User: The target is a lysozyme inhibitor LprI-like N-terminal domain-containing protein from Brucellaceae: MHDNKRLGQDMKRLATAGFLILAIMQSSVAYADLKAADRRLNDLYSQVINSLPASNQMQLKESQRNWIKYRDSECRYQQVNYAIMVSEADCKEILTRQRADLLNQQLGWLKKMADEADTESSTECRQEIGAKAANVLVNQCKEISPATHPPCNASNSCDMIRDEIKRGCSMVGDKKPPYCQ
The starting design is a 74-residue minibinder: MSPLEQAWEAFLSMPADDQEFILKEAHRTLGEYLRKLAKRDPEEARFPKATIENILRVFERANRRAKRRARRAQ

Computed backbone of the complex, before any changes:
């Protein structure tokens, strides 16, 4: 009976040692997932920065530099204080994945804005609404525009002509033509 | 709970002498694992090494506390 109790205790501590060793090894292998998250983040960062106007790229560079400092500080804090609950690799992976998702959203916004700009510039107003209707807008543009060389021709987009009409209408007070309404 | 959290709770439930045995086995086995990993790829071994050493320090601190409690109970 005493020999069976001691054998049972020896088997329990050996089993616990084995389980502990495997759990610690498993906690240390999340490095591959962090490498994948870093690759995705770097790819998205490159796409966003290359899609930004050159004058605005420094804002993203500074933001990314500050985010890296934050990630490293936060995960060092967690490594020191909560090592049993979360590994440094897991902490970095989670934060890196969240940052990549944010940049992916911004990339989507940049593509949408680029598509809108291309649509505005790609169709002549005479082709969009017909020559007769476009000439009405052109004549209104010429009448109200304060510019020396206004964009008042049917080969421009209708939106460009309408925007100049709107701008001109905003500059005349009480003497607004009927089309300024 | 994660496997590491489960191992932590099981370790805390054991007497200080059993904890010491487990730590000796863990240092030996994980040390050999890290040496083999570093032989294959020294750069890849840096992150697992730091993680394993930090975890072992936490378990060691708990064992030191358990030894102090056992001495006071005598």
């Amino acid at each position: 009976m005493h020999d069976n109790k001691r054998l049972g205790q020896d088997m329990k501590r050996l089993a616990t040692a084995g389980f502990l060793i495997l759990a610690i090894m498993q906690s240390s292998v999340a490095y591959a997932d962090l490498k994948a998250a870093d690759r995705r983040l770097n790819d998205l960062y490159s796409q966003v920065i290359n899609s930004l106007p050159a004058s605005n790229q420094m804002q993203l560079k500074e933001s990314q530099r500050n985010w890296i400092k934050y990630r490293d500080s936060e995960c060092r804090y967690q490594q020191v204080n909560y090592a049993i609950m979360v590994s440094e690799a897991d902490c970095k992976e989670i934060l890196t994945r969240q940052r990549a998702d944010l940049l992916n959203q911004q990339l989507g916004w940049l593509k949408k804005m680029a598509d809108e700009a291309d649509t505005e510039s790609s169709t002549e107003c005479r082709q969009e609404i017909g020559a007769k209707a476009a000439n009405v807008l052109v004549n209104q543009c010429k009448e109200i525009s304060p510019a020396t060389h206004p964009p008042c021709n049917a080969s421009n987009s209708c939106d460009m002509i309408r925007d100049e009409i709107k701008r001109g209408c905003s500059m005349v007070g009480d003497k607004k033509p009927p089309y300024c309404q | 709970m994660s496997p590491l959290e489960q191992a932590w709770e099981a370790f805390l439930s054991m007497p200080a002498d059993d904890q010491e045995f487990i730590l000796k086995e863990a240092h030996r086995t994980l040390g050999e694992y890290l040496r083999k990993l570093a032989k294959r790829d020294p750069e890849e071994a840096r992150f697992p090494k730091a993680t394993i050493e930090n975890i072992l320090r936490v378990f060691e601190r708990a064992n030191r506390r358990a030894k102090r409690r056992a001495r006071r109970a005598q």
How does it sit?

Model: Its three helices cover a largely hydrophobic target helix, from R13 to Y31, and reach a second patch around target Q79, I84 and E88. All structures and outcomes here are computed, without experimental confirmation. Each round mutates the baseline, the best design so far.

User: Tell me whether E5T+F21V+E44P gains or loses affinity.

Model: It loses much predicted affinity and has no reliable pose. Binder E5, F21 and E44 originally touch target M85, R13/L14 and Y31, respectively. Valine offers less surface and proline can disrupt helix 3, but their effects are inseparable.

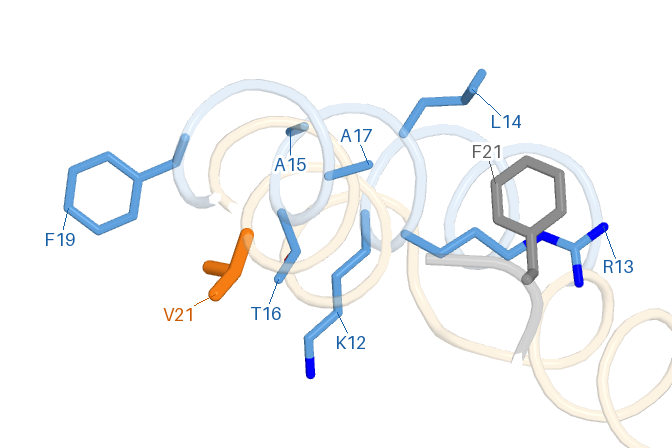
F21V, overlaid on the earlier pose near target R13, L14 and A17, with the old side chain gray, the new orange and target residues blue. Only one of the repeated predictions is pictured each time, with dashes for its possible hydrogen bonds; the text goes by what most predictions agree on, which may be fewer bonds.

User: Is binding enhanced by L4E+Y33W?

Model: No, predicted binding is greatly diminished, and placement is uncertain. In the baseline, binder Y33 meets target M25, and L4 meets target A23 and I84. Glutamate plausibly suits that nonpolar patch poorly.

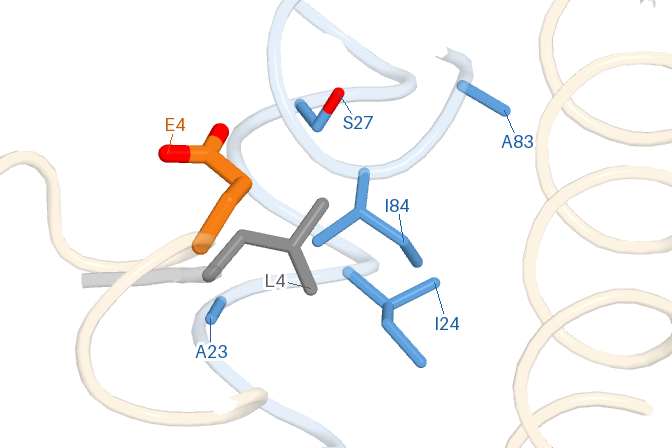
L4E near target A23, I24 and I84.

User: What's the binding outcome of F21W+Y33W+A50R+N54D?

Model: A predicted improvement, making this the baseline. On helix 2, W21 keeps target R13 and L14, while W33 adds target V29 to M25. On helix 3, binder A50 only grazes target Q79, but R50 forms a salt bridge with target E88, despite nearby positive R76 and K92. Binder D54 keeps target Q79 and pairs with R76.

Broader rings and complementary charges may both help. Y33W also appears in the previous round, which points toward L4E as the problem there.

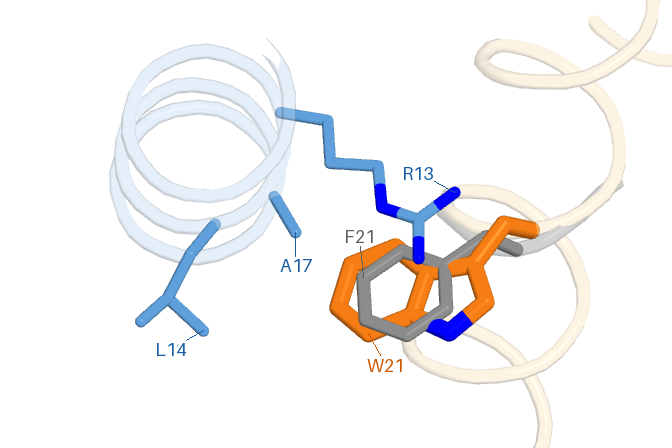
F21W beside target R13, L14 and A17.

User: Does L4M+F11D+I22L+D54Q reduce the binder's hold?

Model: Yes, the predicted hold is much reduced, with no dependable pose. Binder F11 rests on target L20 in the baseline, an unpromising place for aspartate. Glutamine at 54 cannot keep the salt bridge to target R76, and the substitutions at 4 and 22 reshape hydrophobic contacts.

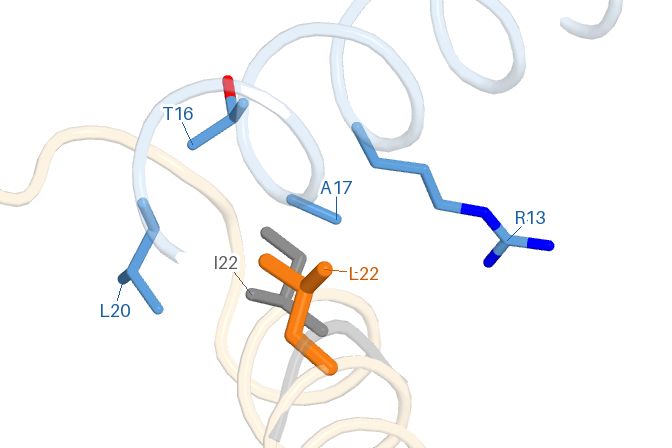
I22L, overlaid on the earlier pose near target R13, T16 and A17.

User: Does A10M+F59H lose or gain affinity relative to the baseline?

Model: It loses heavily in the prediction, leaving the pose unresolved. Binder A10 only brushes target T16, whereas F59 lies against target L20 and I84. Histidine may be too polar for those neighbors.

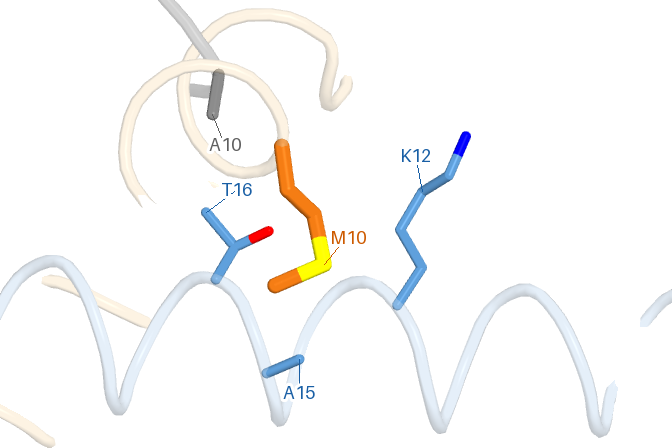
A10M, overlaid on the earlier pose near target K12, A15 and T16.

User: Tell me whether P3S+W21R+T51I+D54R gains or loses affinity.

Model: It loses much predicted affinity and finds no convincing pose. The new arginines replace binder residues touching target R13 and R76, so repulsion is plausible. Binder P3 and T51, which contact target F19 and S28, change too.

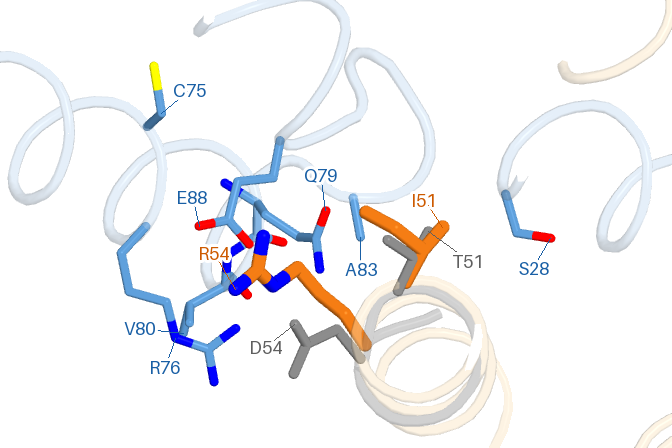
T51I and D54R, overlaid on the earlier pose near target S28, R76 and Q79.

User: Is binding enhanced by I55M+F59Y?

Model: No, it is sharply diminished in the model, with no trustworthy placement. Binder I55 covers target I24 and A83, and F59 covers target L20 and I84. This nonpolar surface may accommodate a longer chain or a hydroxyl poorly.

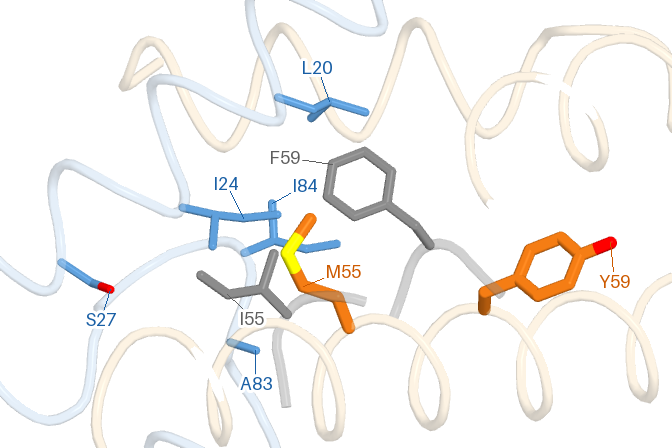
I55M and F59Y near target L20, I24, A83 and I84.

User: What's the binding outcome of R50H+D54H?

Model: A predicted reduction. Binder H50 only skims target Q79 and E88, while H54 hydrogen-bonds to the backbone of target Q79. Both salt bridges disappear, and mostly neutral histidines seem poor replacements for that charge pairing.

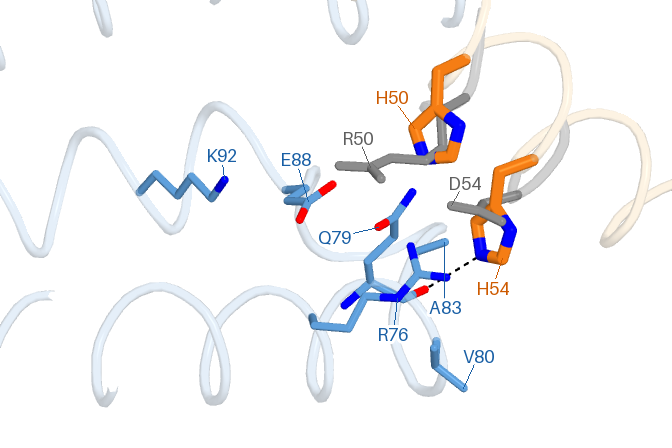
R50H and D54H near target R76, Q79 and E88.

User: Does F47Q+D54S+F59H reduce the binder's hold?

Model: Yes, the modelled hold weakens. Binder Q47 keeps target Y31 and adds S27 and A89. However, S54 hydrogen-bonds to target Q79 without bridging to R76, and H59 loses target L20 and I84. Those losses may outweigh the additions.

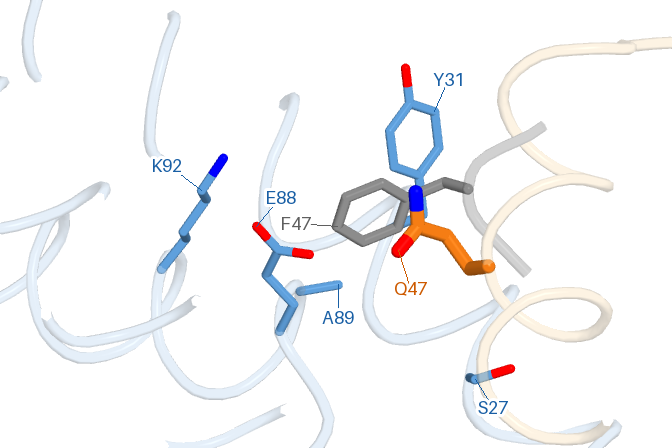
F47Q near target S27, Y31 and A89.

User: Does D18Q+R50Q lose or gain affinity against the baseline?

Model: It loses predicted affinity. Binder Q18 still touches target R13, but without aspartate's salt bridge, and Q50 hardly reaches target E88. Both glutamines are polar but neutral, suggesting that charge matters at one or both sites.

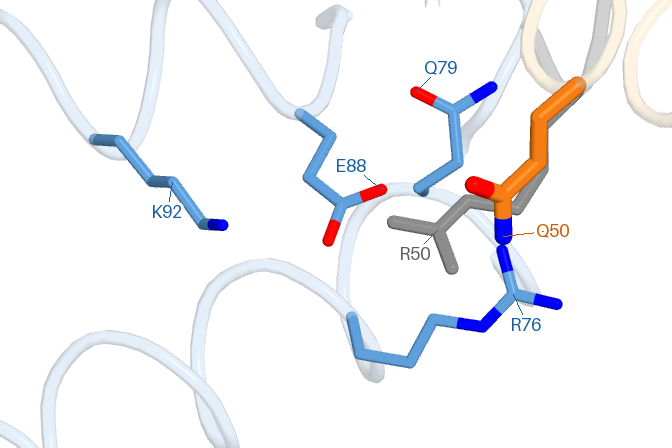
R50Q near target R76 and E88.

User: Tell me whether Q6R+A7L+A26S+R50Y gains or loses affinity.

Model: It loses substantial predicted affinity, and its pose is uncertain. Binder Q6 and A7 sit against target F19, and A26 grazes target L20 and I21, so larger residues might crowd them. Tyrosine also cannot form the salt bridge to target E88.

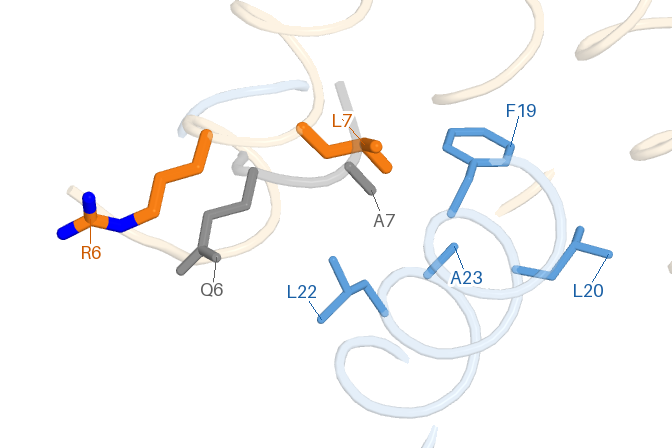
Q6R and A7L near target F19, L20 and A23.

User: Is binding enhanced by M14E+P48A?

Model: Yes, predicted binding is enhanced, and both mutations enter the baseline. In the binder's first loop, E14 keeps methionine's contacts with target K12 and R13 and adds hydrogen bonds to target Q9 and T16. An acid plausibly suits this polar, positive patch. Binder position 48 remains marginal to target S28, so contacts reveal little about its contribution.

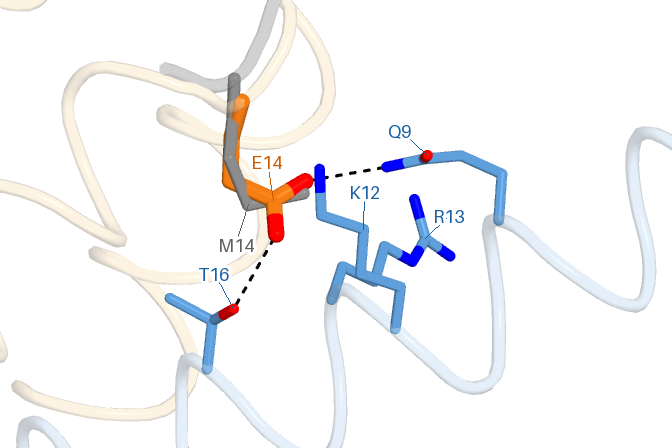
M14E among target Q9, K12, R13 and T16.

User: What's the binding outcome of P3Y+E14D+R50L+T51Q?

Model: A predicted reduction. Binder Y3 makes fuller contact with target F19 and Q26. The shorter D14 gains a salt bridge to target K12 but loses Q9 and R13. Binder L50 has no lasting contact, and Q51 lacks threonine's hydrogen bond to target Q79. Any of these losses could contribute.

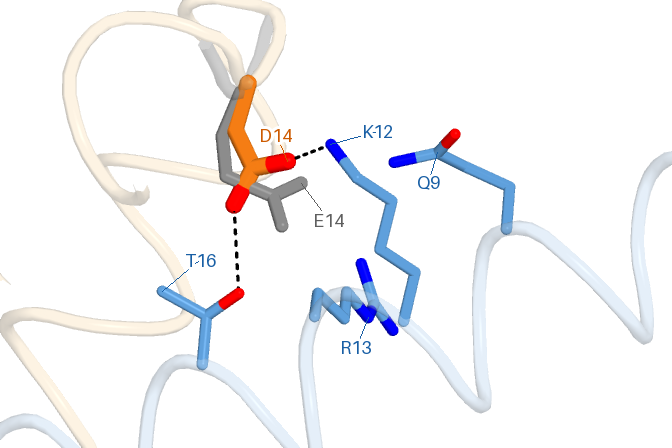
E14D among target Q9, K12, R13 and T16.

User: Does A10M+P42G+F59I reduce the binder's hold?

Model: No, the predicted hold becomes firmer, and all three carry forward. Binder M10 reaches target T16 and F19, where alanine offers little. Binder I59 keeps target L20 and I84, suggesting that nonpolar character matters more than a ring. Position 42 has no stable target contact either way. A10M's presence here casts suspicion on F59H in their earlier pairing.

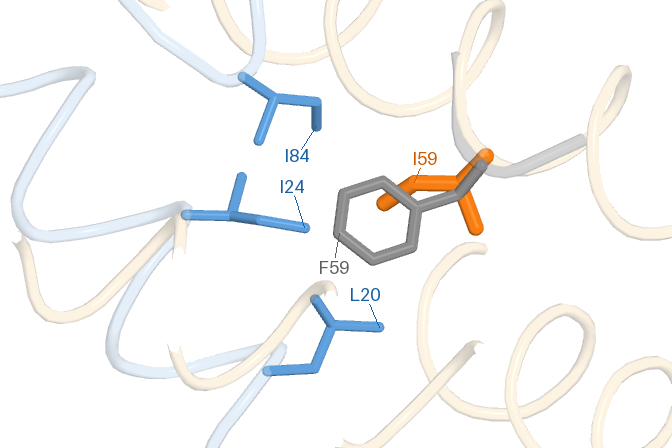
F59I beside target L20, I24 and I84.

User: Does M10I+T51V+I52R lose or gain affinity against the baseline?

Model: It loses heavily in the model, without a credible pose. Valine lacks the hydroxyl that binder T51 can offer target Q79, and arginine brings charge where I52 meets target I24 and S28. Isoleucine also shortens binder position 10.

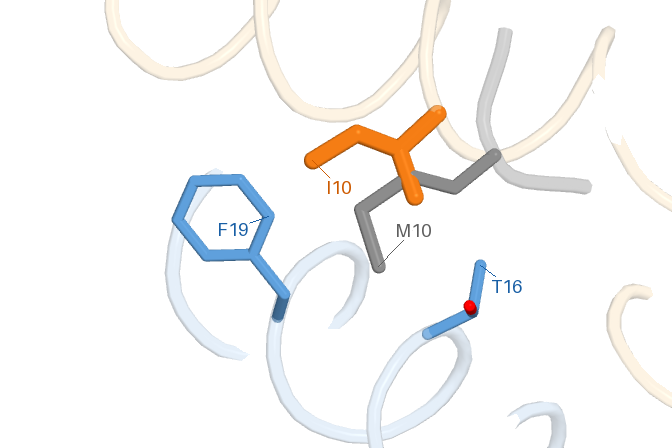
M10I near target T16 and F19.

User: Tell me whether L4I+E5F+R50Y+I52V gains or loses affinity.

Model: It loses much predicted affinity. Binder I4 adds target I24, and F5 keeps target M85. But V52 loses target S28, and Y50 gives up target R76 and E88. Losing that salt bridge is a recurring suspect, though never isolated.

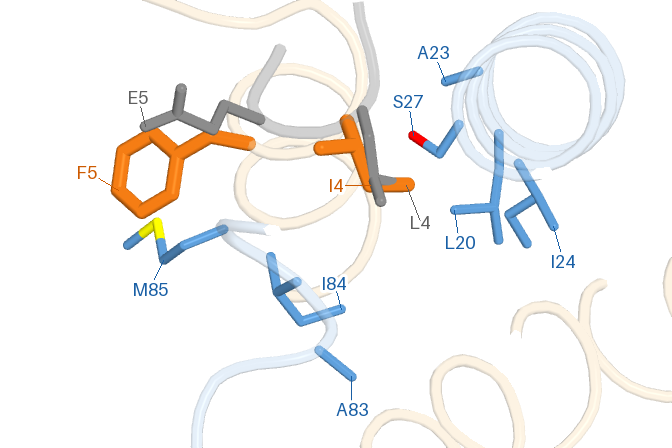
L4I and E5F near target A23, I24, I84 and M85.

User: Is binding enhanced by P3E+M10I+R50P?

Model: No, predicted binding is greatly diminished. Binder position 3 remains peripheral, and I10 keeps target T16 and F19, so their contacts explain little. Binder P50 loses the bridge to target E88 and may distort helix 3.

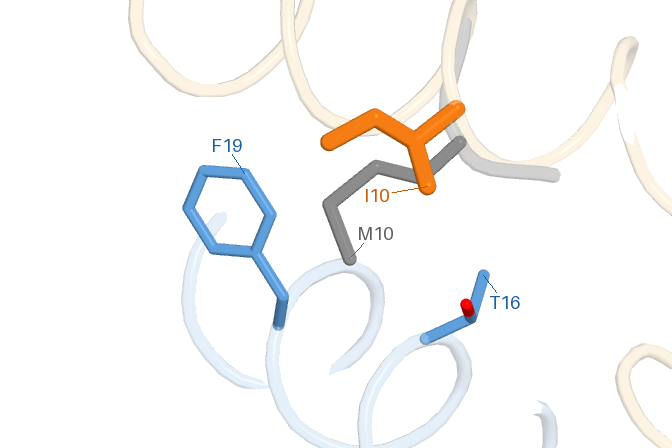
M10I beside target T16 and F19.

User: Which design is best overall?

Model: The one carrying A10M+M14E+F21W+Y33W+P42G+P48A+A50R+N54D+F59I. Its predicted binding is far better than the start's, with a confidently modelled interface.

Its sequence is: MSPLEQAWEMFLSEPADDQEWILKEAHRTLGEWLRKLAKRDGEEARFAKRTIEDILRVIERANRRAKRRARRAQ

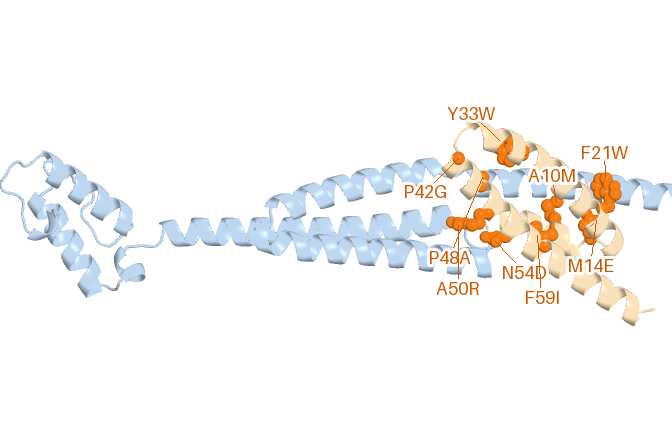
The final complex, with the target pale blue, the binder pale orange and changed side chains as orange spheres.

User: What does this target want from a binder?

Model: The predictions favor a hydrophobic center. Binder L4, I52, I55 and I59 cover target L20, A23, I24 and I84, while A7 and M10 meet target F19. Along helix 2, binder W21, I22, L30 and W33 span target R13 to V29.

Around that center, they favor matched polar groups: binder E14 and D18 at the target's Q9/K12/R13 patch, R50 opposite target E88, D54 opposite target R76, and T51 hydrogen-bonding to target Q79.

They disfavor charge at binder positions 4, 11 and 52, polar rings at 59, arginine facing the target's arginines from 21 or 54, and giving up R50 or D54. Because every round combines mutations, each single-position preference remains an inference.